The target is nucleoid-associated protein LL0120 from Lactococcus lactis subsp. lactis: MMNMQSMMKQAQKLQKQMQVSQEEIANTTFVGKSAQDLVTVEFSGDRTLKSLDIKPDVIDPEDPETLQDMVTDAVNDALSQIEKVTEQKLGKFTKGLPF

The starting design is a 94-residue minibinder: SDELAEEVVEVFEEEPELIGGLALLLIRAFDDPELEKKLVEVIKKIAKKNPKIRKELIKELKKMYKMLKRFLGGFEDYKERIKKLEKIIEELSQ

The site is largely helical. Binder helices 1 and 2 lie against target M4 to Q15, helix 4 meets target M18, Q22, T86, L90 and the loop around D46, and helices 2 and 5 flank target T94. Every structure and binding outcome here is computed, and none has been measured. Each mutant is compared with the parent sequence, meaning the best design so far.

## Mutant 1: R28Q

Does R28Q damage binding? It doesn't; predicted binding is stable, and the parent sequence stays. In helix 2, arginine hydrogen-bonds to the backbone of target F93 and K95. Glutamine keeps the F93 bond, so the positive charge appears dispensable.

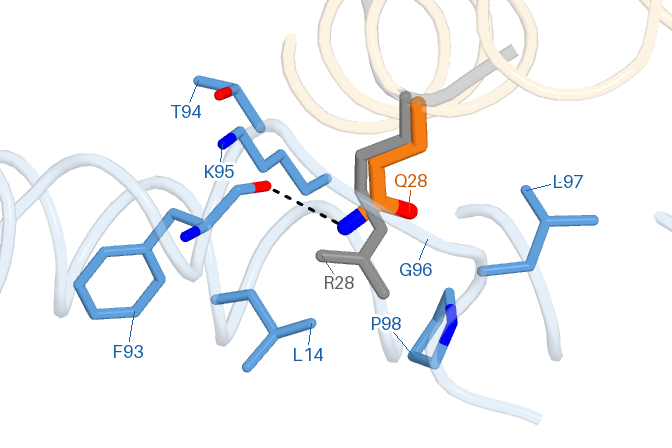
R28Q, with the old side chain gray, the new one orange, and target residues including F93 and K95 blue. Throughout, dashed lines are the polar contacts of just the one model drawn; the description keeps to bonds found in a majority of the models.

## Mutant 2: E60S

Does E60S disrupt association with the target? No, modelled association is unaffected, and the mutation is dropped. The helix 4 glutamate only grazes target Q15, and serine makes no lasting contact, so there is probably little to lose.

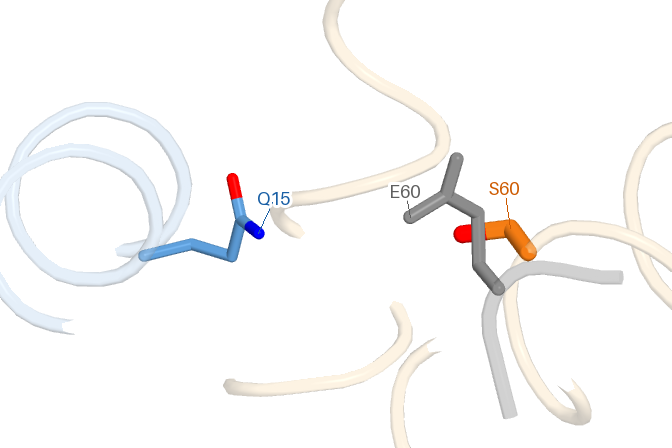
E60S beside target Q15.

## Mutant 3: R28I

Does R28I undermine what the parent sequence does well? No, it keeps pace in the prediction, without being adopted. Isoleucine trades arginine's hydrogen bonds for packing against target T94, G96 and L97, which may compensate.

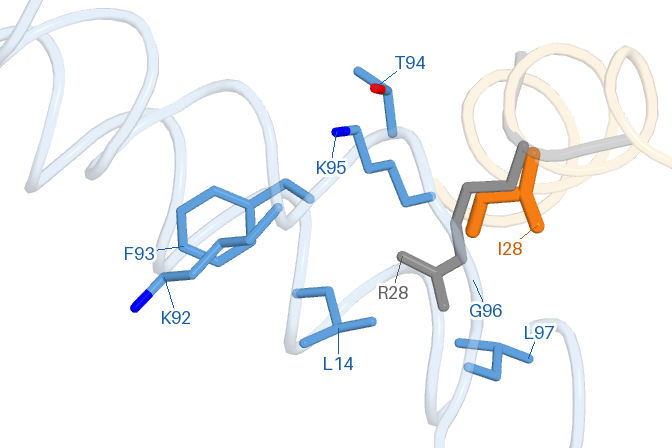
R28I near target F93, T94, G96 and L97.

## Mutant 4: E17L, D31Y, D77E

Do E17L, D31Y and D77E damage binding? They don't; computed binding holds level, and none is kept. In helix 2, L17 retains the backbone bond to target Q12, while Y31 rests on target T94 and K95 instead of bonding to G96. In helix 5, E77 loses the salt bridge to target K95.

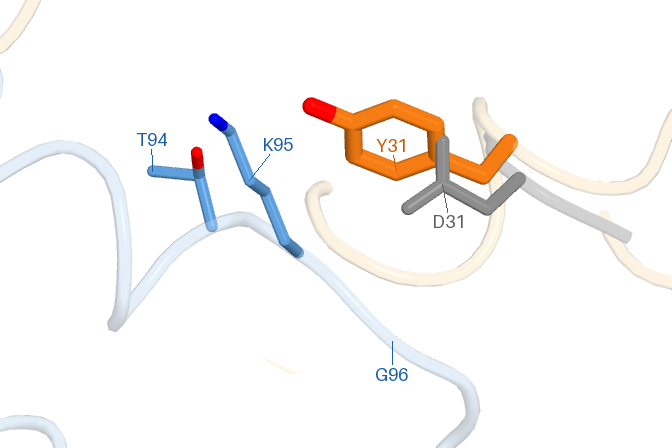
D31Y with target T94, K95 and G96.

## Mutant 5: K37R

Does K37R disrupt association? No, predicted association is much the same, so lysine stays. The swap preserves the charge at a helix 3 position where neither side chain steadily reaches the target.

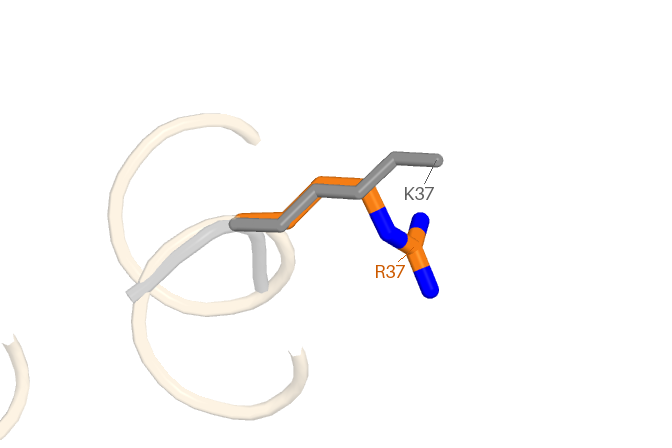
K37R, with no target residue near enough to draw.

## Mutant 6: R70K

Does R70K undermine the parent sequence? No, it is predicted to keep pace, and is set aside. The helix 4 arginine forms a salt bridge with target D46 and a backbone bond with target R47. Lysine merely brushes R47, suggesting that those links add little.

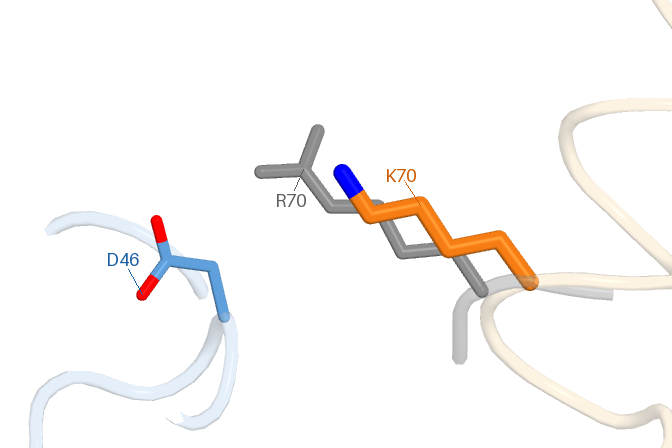
R70K beside target D46.

## Mutant 7: V11I, R28Q, R81M

Do V11I, R28Q and R81M damage binding? They don't; predicted binding improves slightly, and all three enter the parent sequence. In helix 1, the larger I11 reaches target M4 as well as Q5 and M8. Q28 keeps the bond to target F93, and M81 in helix 5 packs against target T94 where arginine bonded to its backbone. R28Q alone is neutral, and no single mutation can be credited.

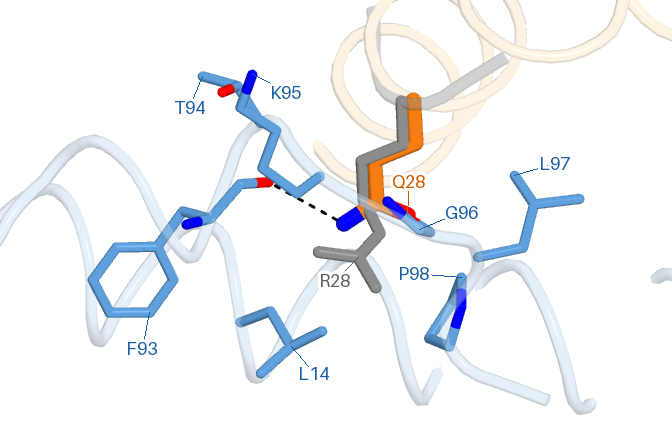
R28Q among target F93, T94 and G96.

## Mutant 8: F71R

Does F71R disrupt association? No, modelled association is slightly promoted, and the mutation is carried forward. Like phenylalanine, this helix 4 arginine lies against target Q22, T86 and L90. It adds a salt bridge to target D46 and a hydrogen bond to the G45 backbone, which may outweigh repulsion from nearby target R47.

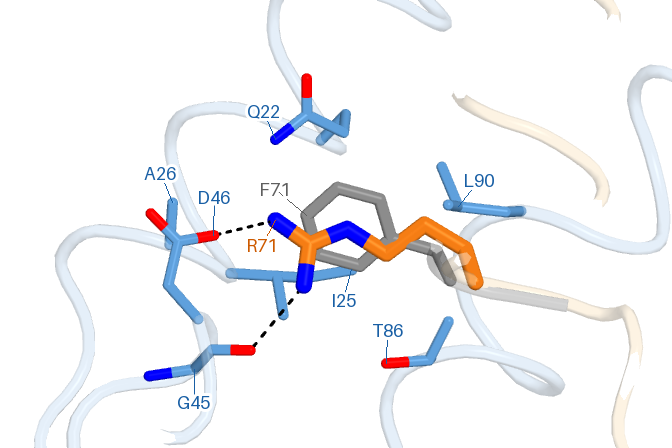
F71R with target Q22, G45, D46, T86 and L90.

## Mutant 9: F75I

Does F75I undermine what the parent sequence does well? No, it builds on it, with better predicted binding, and is kept. Both side chains pack from a binder loop against target E83 and E87, and binder Y78 gains contact with target K95. The smaller, branched isoleucine may fit better, though the contacts don't settle why.

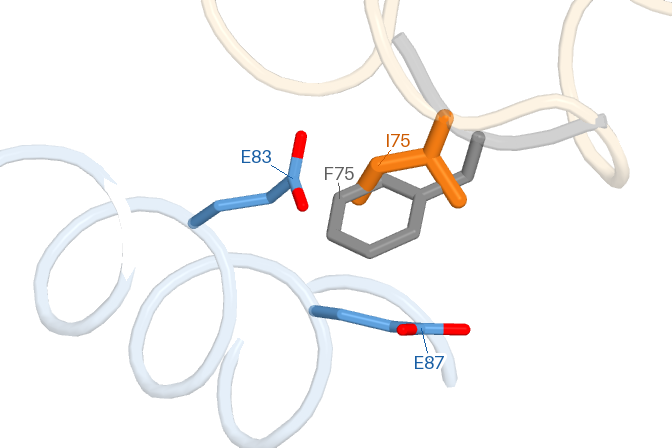
F75I against target E83 and E87.

## Mutant 10: L68H

Does L68H damage binding? It does; predicted binding suffers, and leucine stays. The helix 4 leucine lightly touches target M18 and T94, whereas histidine packs against both and hydrogen-bonds to T94. Burying a polar ring may cost more than that bond returns, and binder R71 also loses a hydrogen bond to target Q22.

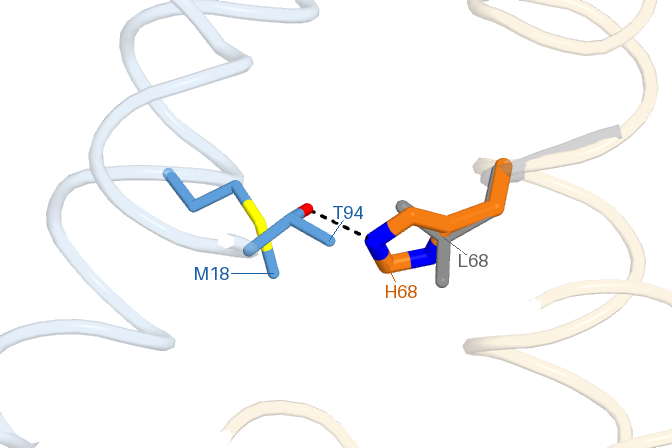
L68H with target M18 and T94.

## Mutant 11: E15L

Does E15L disrupt association? No, computed association is unaffected, and the parent sequence stands. This loop glutamate hydrogen-bonds to target Q5 and pairs with the charge of target K9, while leucine only leans on Q5. Competition from water may make those polar links worth little.

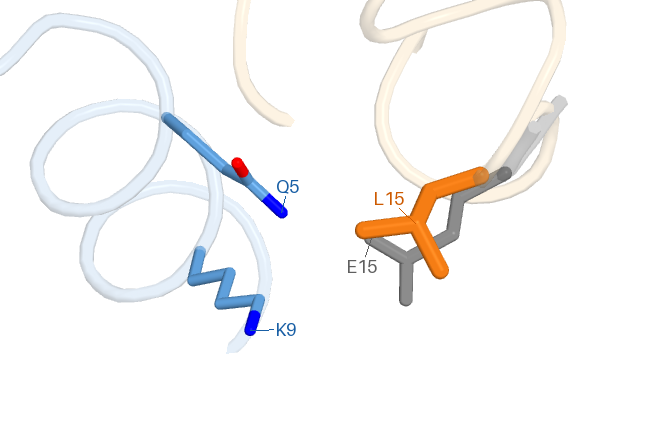
E15L near target Q5 and K9.

## Mutant 12: E14T

Does E14T undermine the parent sequence? No, it keeps pace in the model but is not retained. Neither residue at this helix 1 position holds a target contact, which probably explains the tolerance.

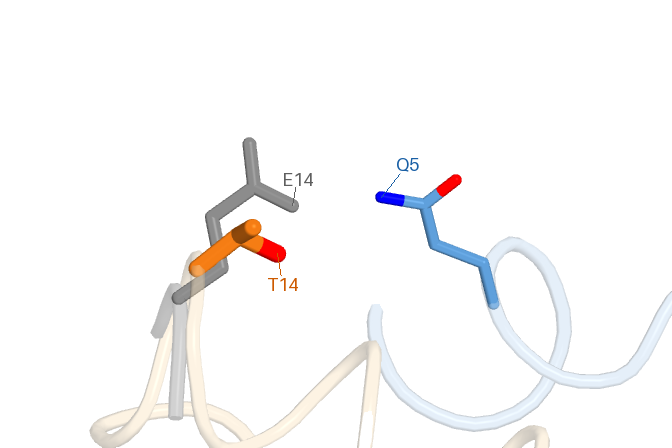
E14T with target Q5.

## Mutant 13: M67Y

Does M67Y damage binding? It does; predicted binding suffers badly, and the mutation is discarded. The helix 4 methionine lies against target M18 and Q22. Tyrosine adds hydrogen bonds to both and reaches target L90, but binder R71 loses its bond to target G45, and binder L25 leaves target M8 and A11. The rigid ring may unsettle an interface that flexible methionine accommodates.

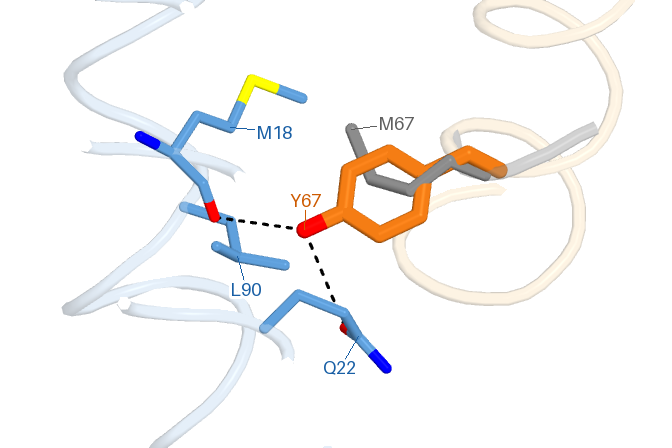
M67Y among target M18, Q22 and L90.

## Mutant 14: R71F

Does R71F disrupt association? Yes, modelled association is weakened, so arginine remains. Restoring phenylalanine gives broad packing, including against target I25, but removes the salt bridge to target D46 and the hydrogen bonds to Q22 and G45. Together with mutant 8, this suggests that the pocket prefers a polar tip.

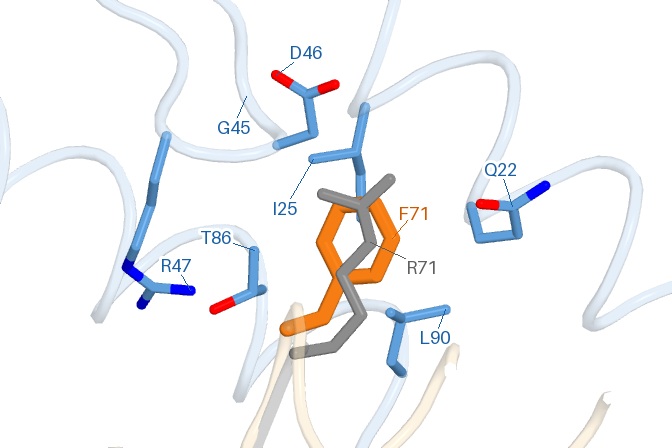
R71F with target Q22, I25, G45 and D46.

## Mutant 15: L72S

Does L72S undermine the parent sequence? Yes, predicted binding falls sharply, and leucine is retained. This helix 4 residue packs against target T86, while serine has no steady contact. Binder I27 and Q28 also lose their links to target T94 and F93, so the nonpolar bulk may support the wider interface.

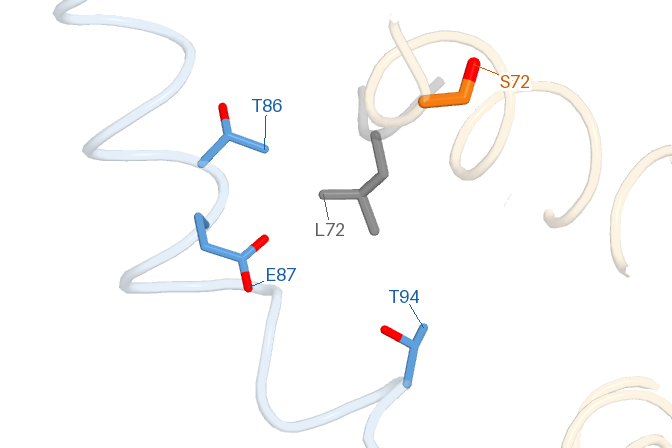
L72S near target T86, E87 and T94.

## Mutant 16: L39M, V42L, L61M

Do L39M, V42L and L61M damage binding? They don't; expected binding is stable, and none is adopted. These positions in helices 3 and 4 stay hydrophobic and largely clear of the target, with only the new L42 skimming target M4.

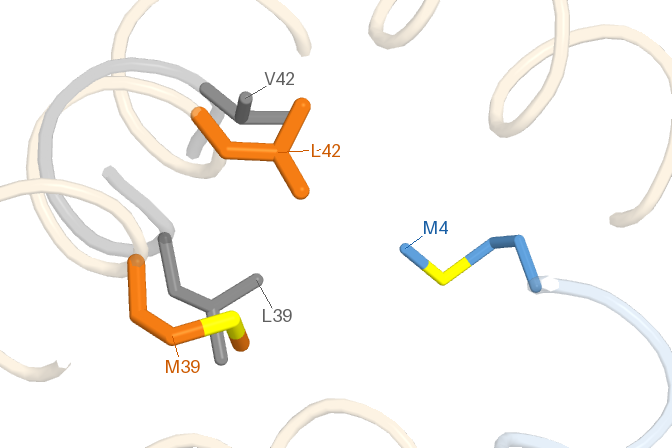
V42L and L39M near target M4.

## Mutant 17: G21A, L35I, R71Y

Do G21A, L35I and R71Y disrupt association? No, predicted association is about level, and the parent sequence is unchanged. A21 in helix 2 adds packing against target A11 and Q12, and I35 in helix 3 just reaches target L97. Y71 loses the salt bridge to target D46 but still hydrogen-bonds to Q22. Its polar tip may suffice, or the other mutations may offset a loss.

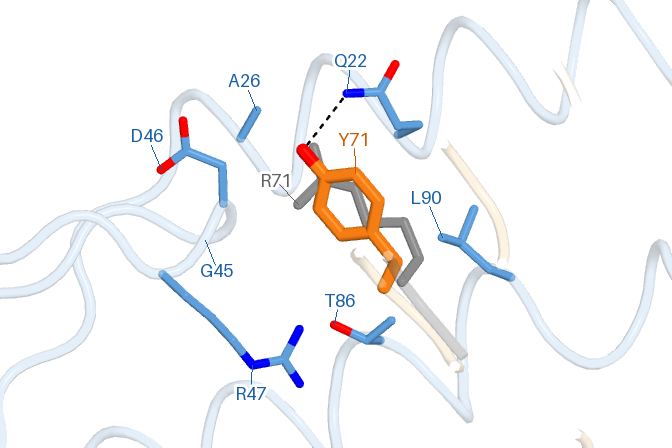
R71Y with target Q22, D46, T86 and L90.

## Mutant 18: E14S, E60Y, R70D

Do E14S, E60Y and R70D undermine the parent sequence? No, they are predicted to keep pace, and are left behind. S14 stays off the target, and Y60 grazes target Q15. D70 gives up the salt bridge to target D46 but keeps the backbone bond to R47, again suggesting that charge here matters little.

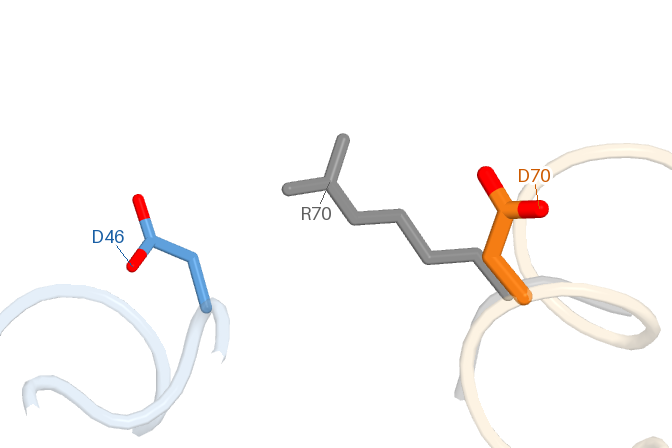
R70D beside target D46.

## Mutant 19: L72H

Does L72H damage binding? It does; computed binding suffers greatly, so leucine stays. Histidine loses the packing against target T86 and makes only a glancing contact with T94. As with serine, binder I27 slips off target T94, suggesting that position 72 needs leucine's shape or nonpolar character.

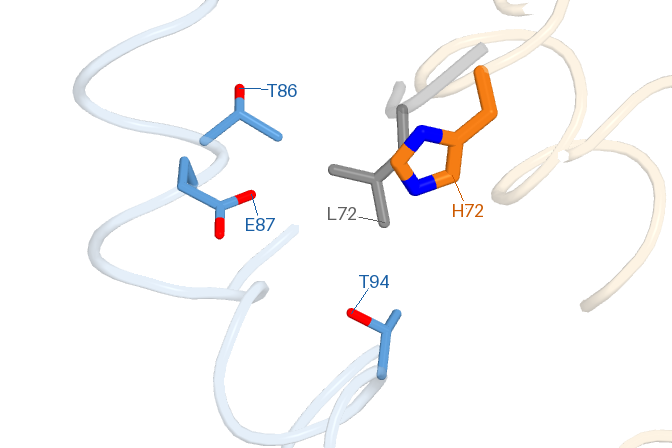
L72H near target T86, E87 and T94.

## Which design comes out best?

Mutant 9 does, carrying V11I, R28Q, F71R, F75I and R81M. It is predicted to bind far better than the start, through a confidently modelled interface.

Its sequence is: SDELAEEVVEIFEEEPELIGGLALLLIQAFDDPELEKKLVEVIKKIAKKNPKIRKELIKELKKMYKMLKRRLGGIEDYKEMIKKLEKIIEELSQ

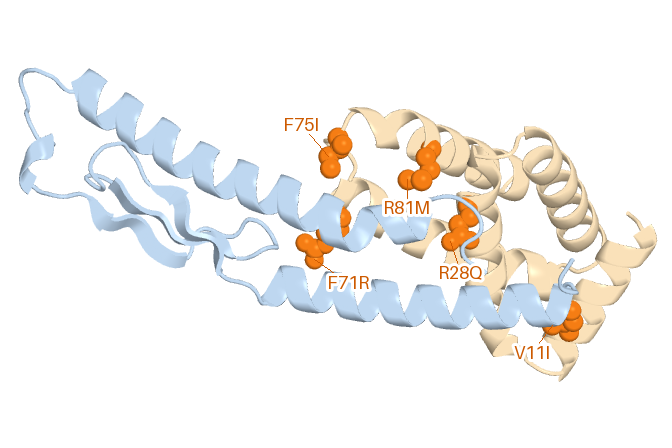
The final complex, with the target pale blue, the binder pale orange and the mutated side chains as orange spheres.

## What does this target want from a binder?

The predictions favor a closely fitted helix 4: flexible M67 against target M18 and Q22, and leucines at binder positions 68 and 72. At position 71 they favor a long side chain with a polar tip, best supported for arginine, which packs against target T86 and L90 while bonding to Q22, G45 and D46. In the following binder loop, isoleucine is preferred to phenylalanine at 75.

Nonpolar binder residues I11, L18, L24 and L25 cover the target helix from M4 to Q15, although I11, Q28 and M81 show their slight benefit only as a group. Binder positions 14, 15, 28, 37, 60 and 70 tolerate the replacements tried.

The predictions argue most strongly against tyrosine at 67 and serine or histidine at 72, and also against histidine at 68 and phenylalanine at 71. At 67 and 68, they favor the existing nonpolar fit even over replacements that add hydrogen bonds.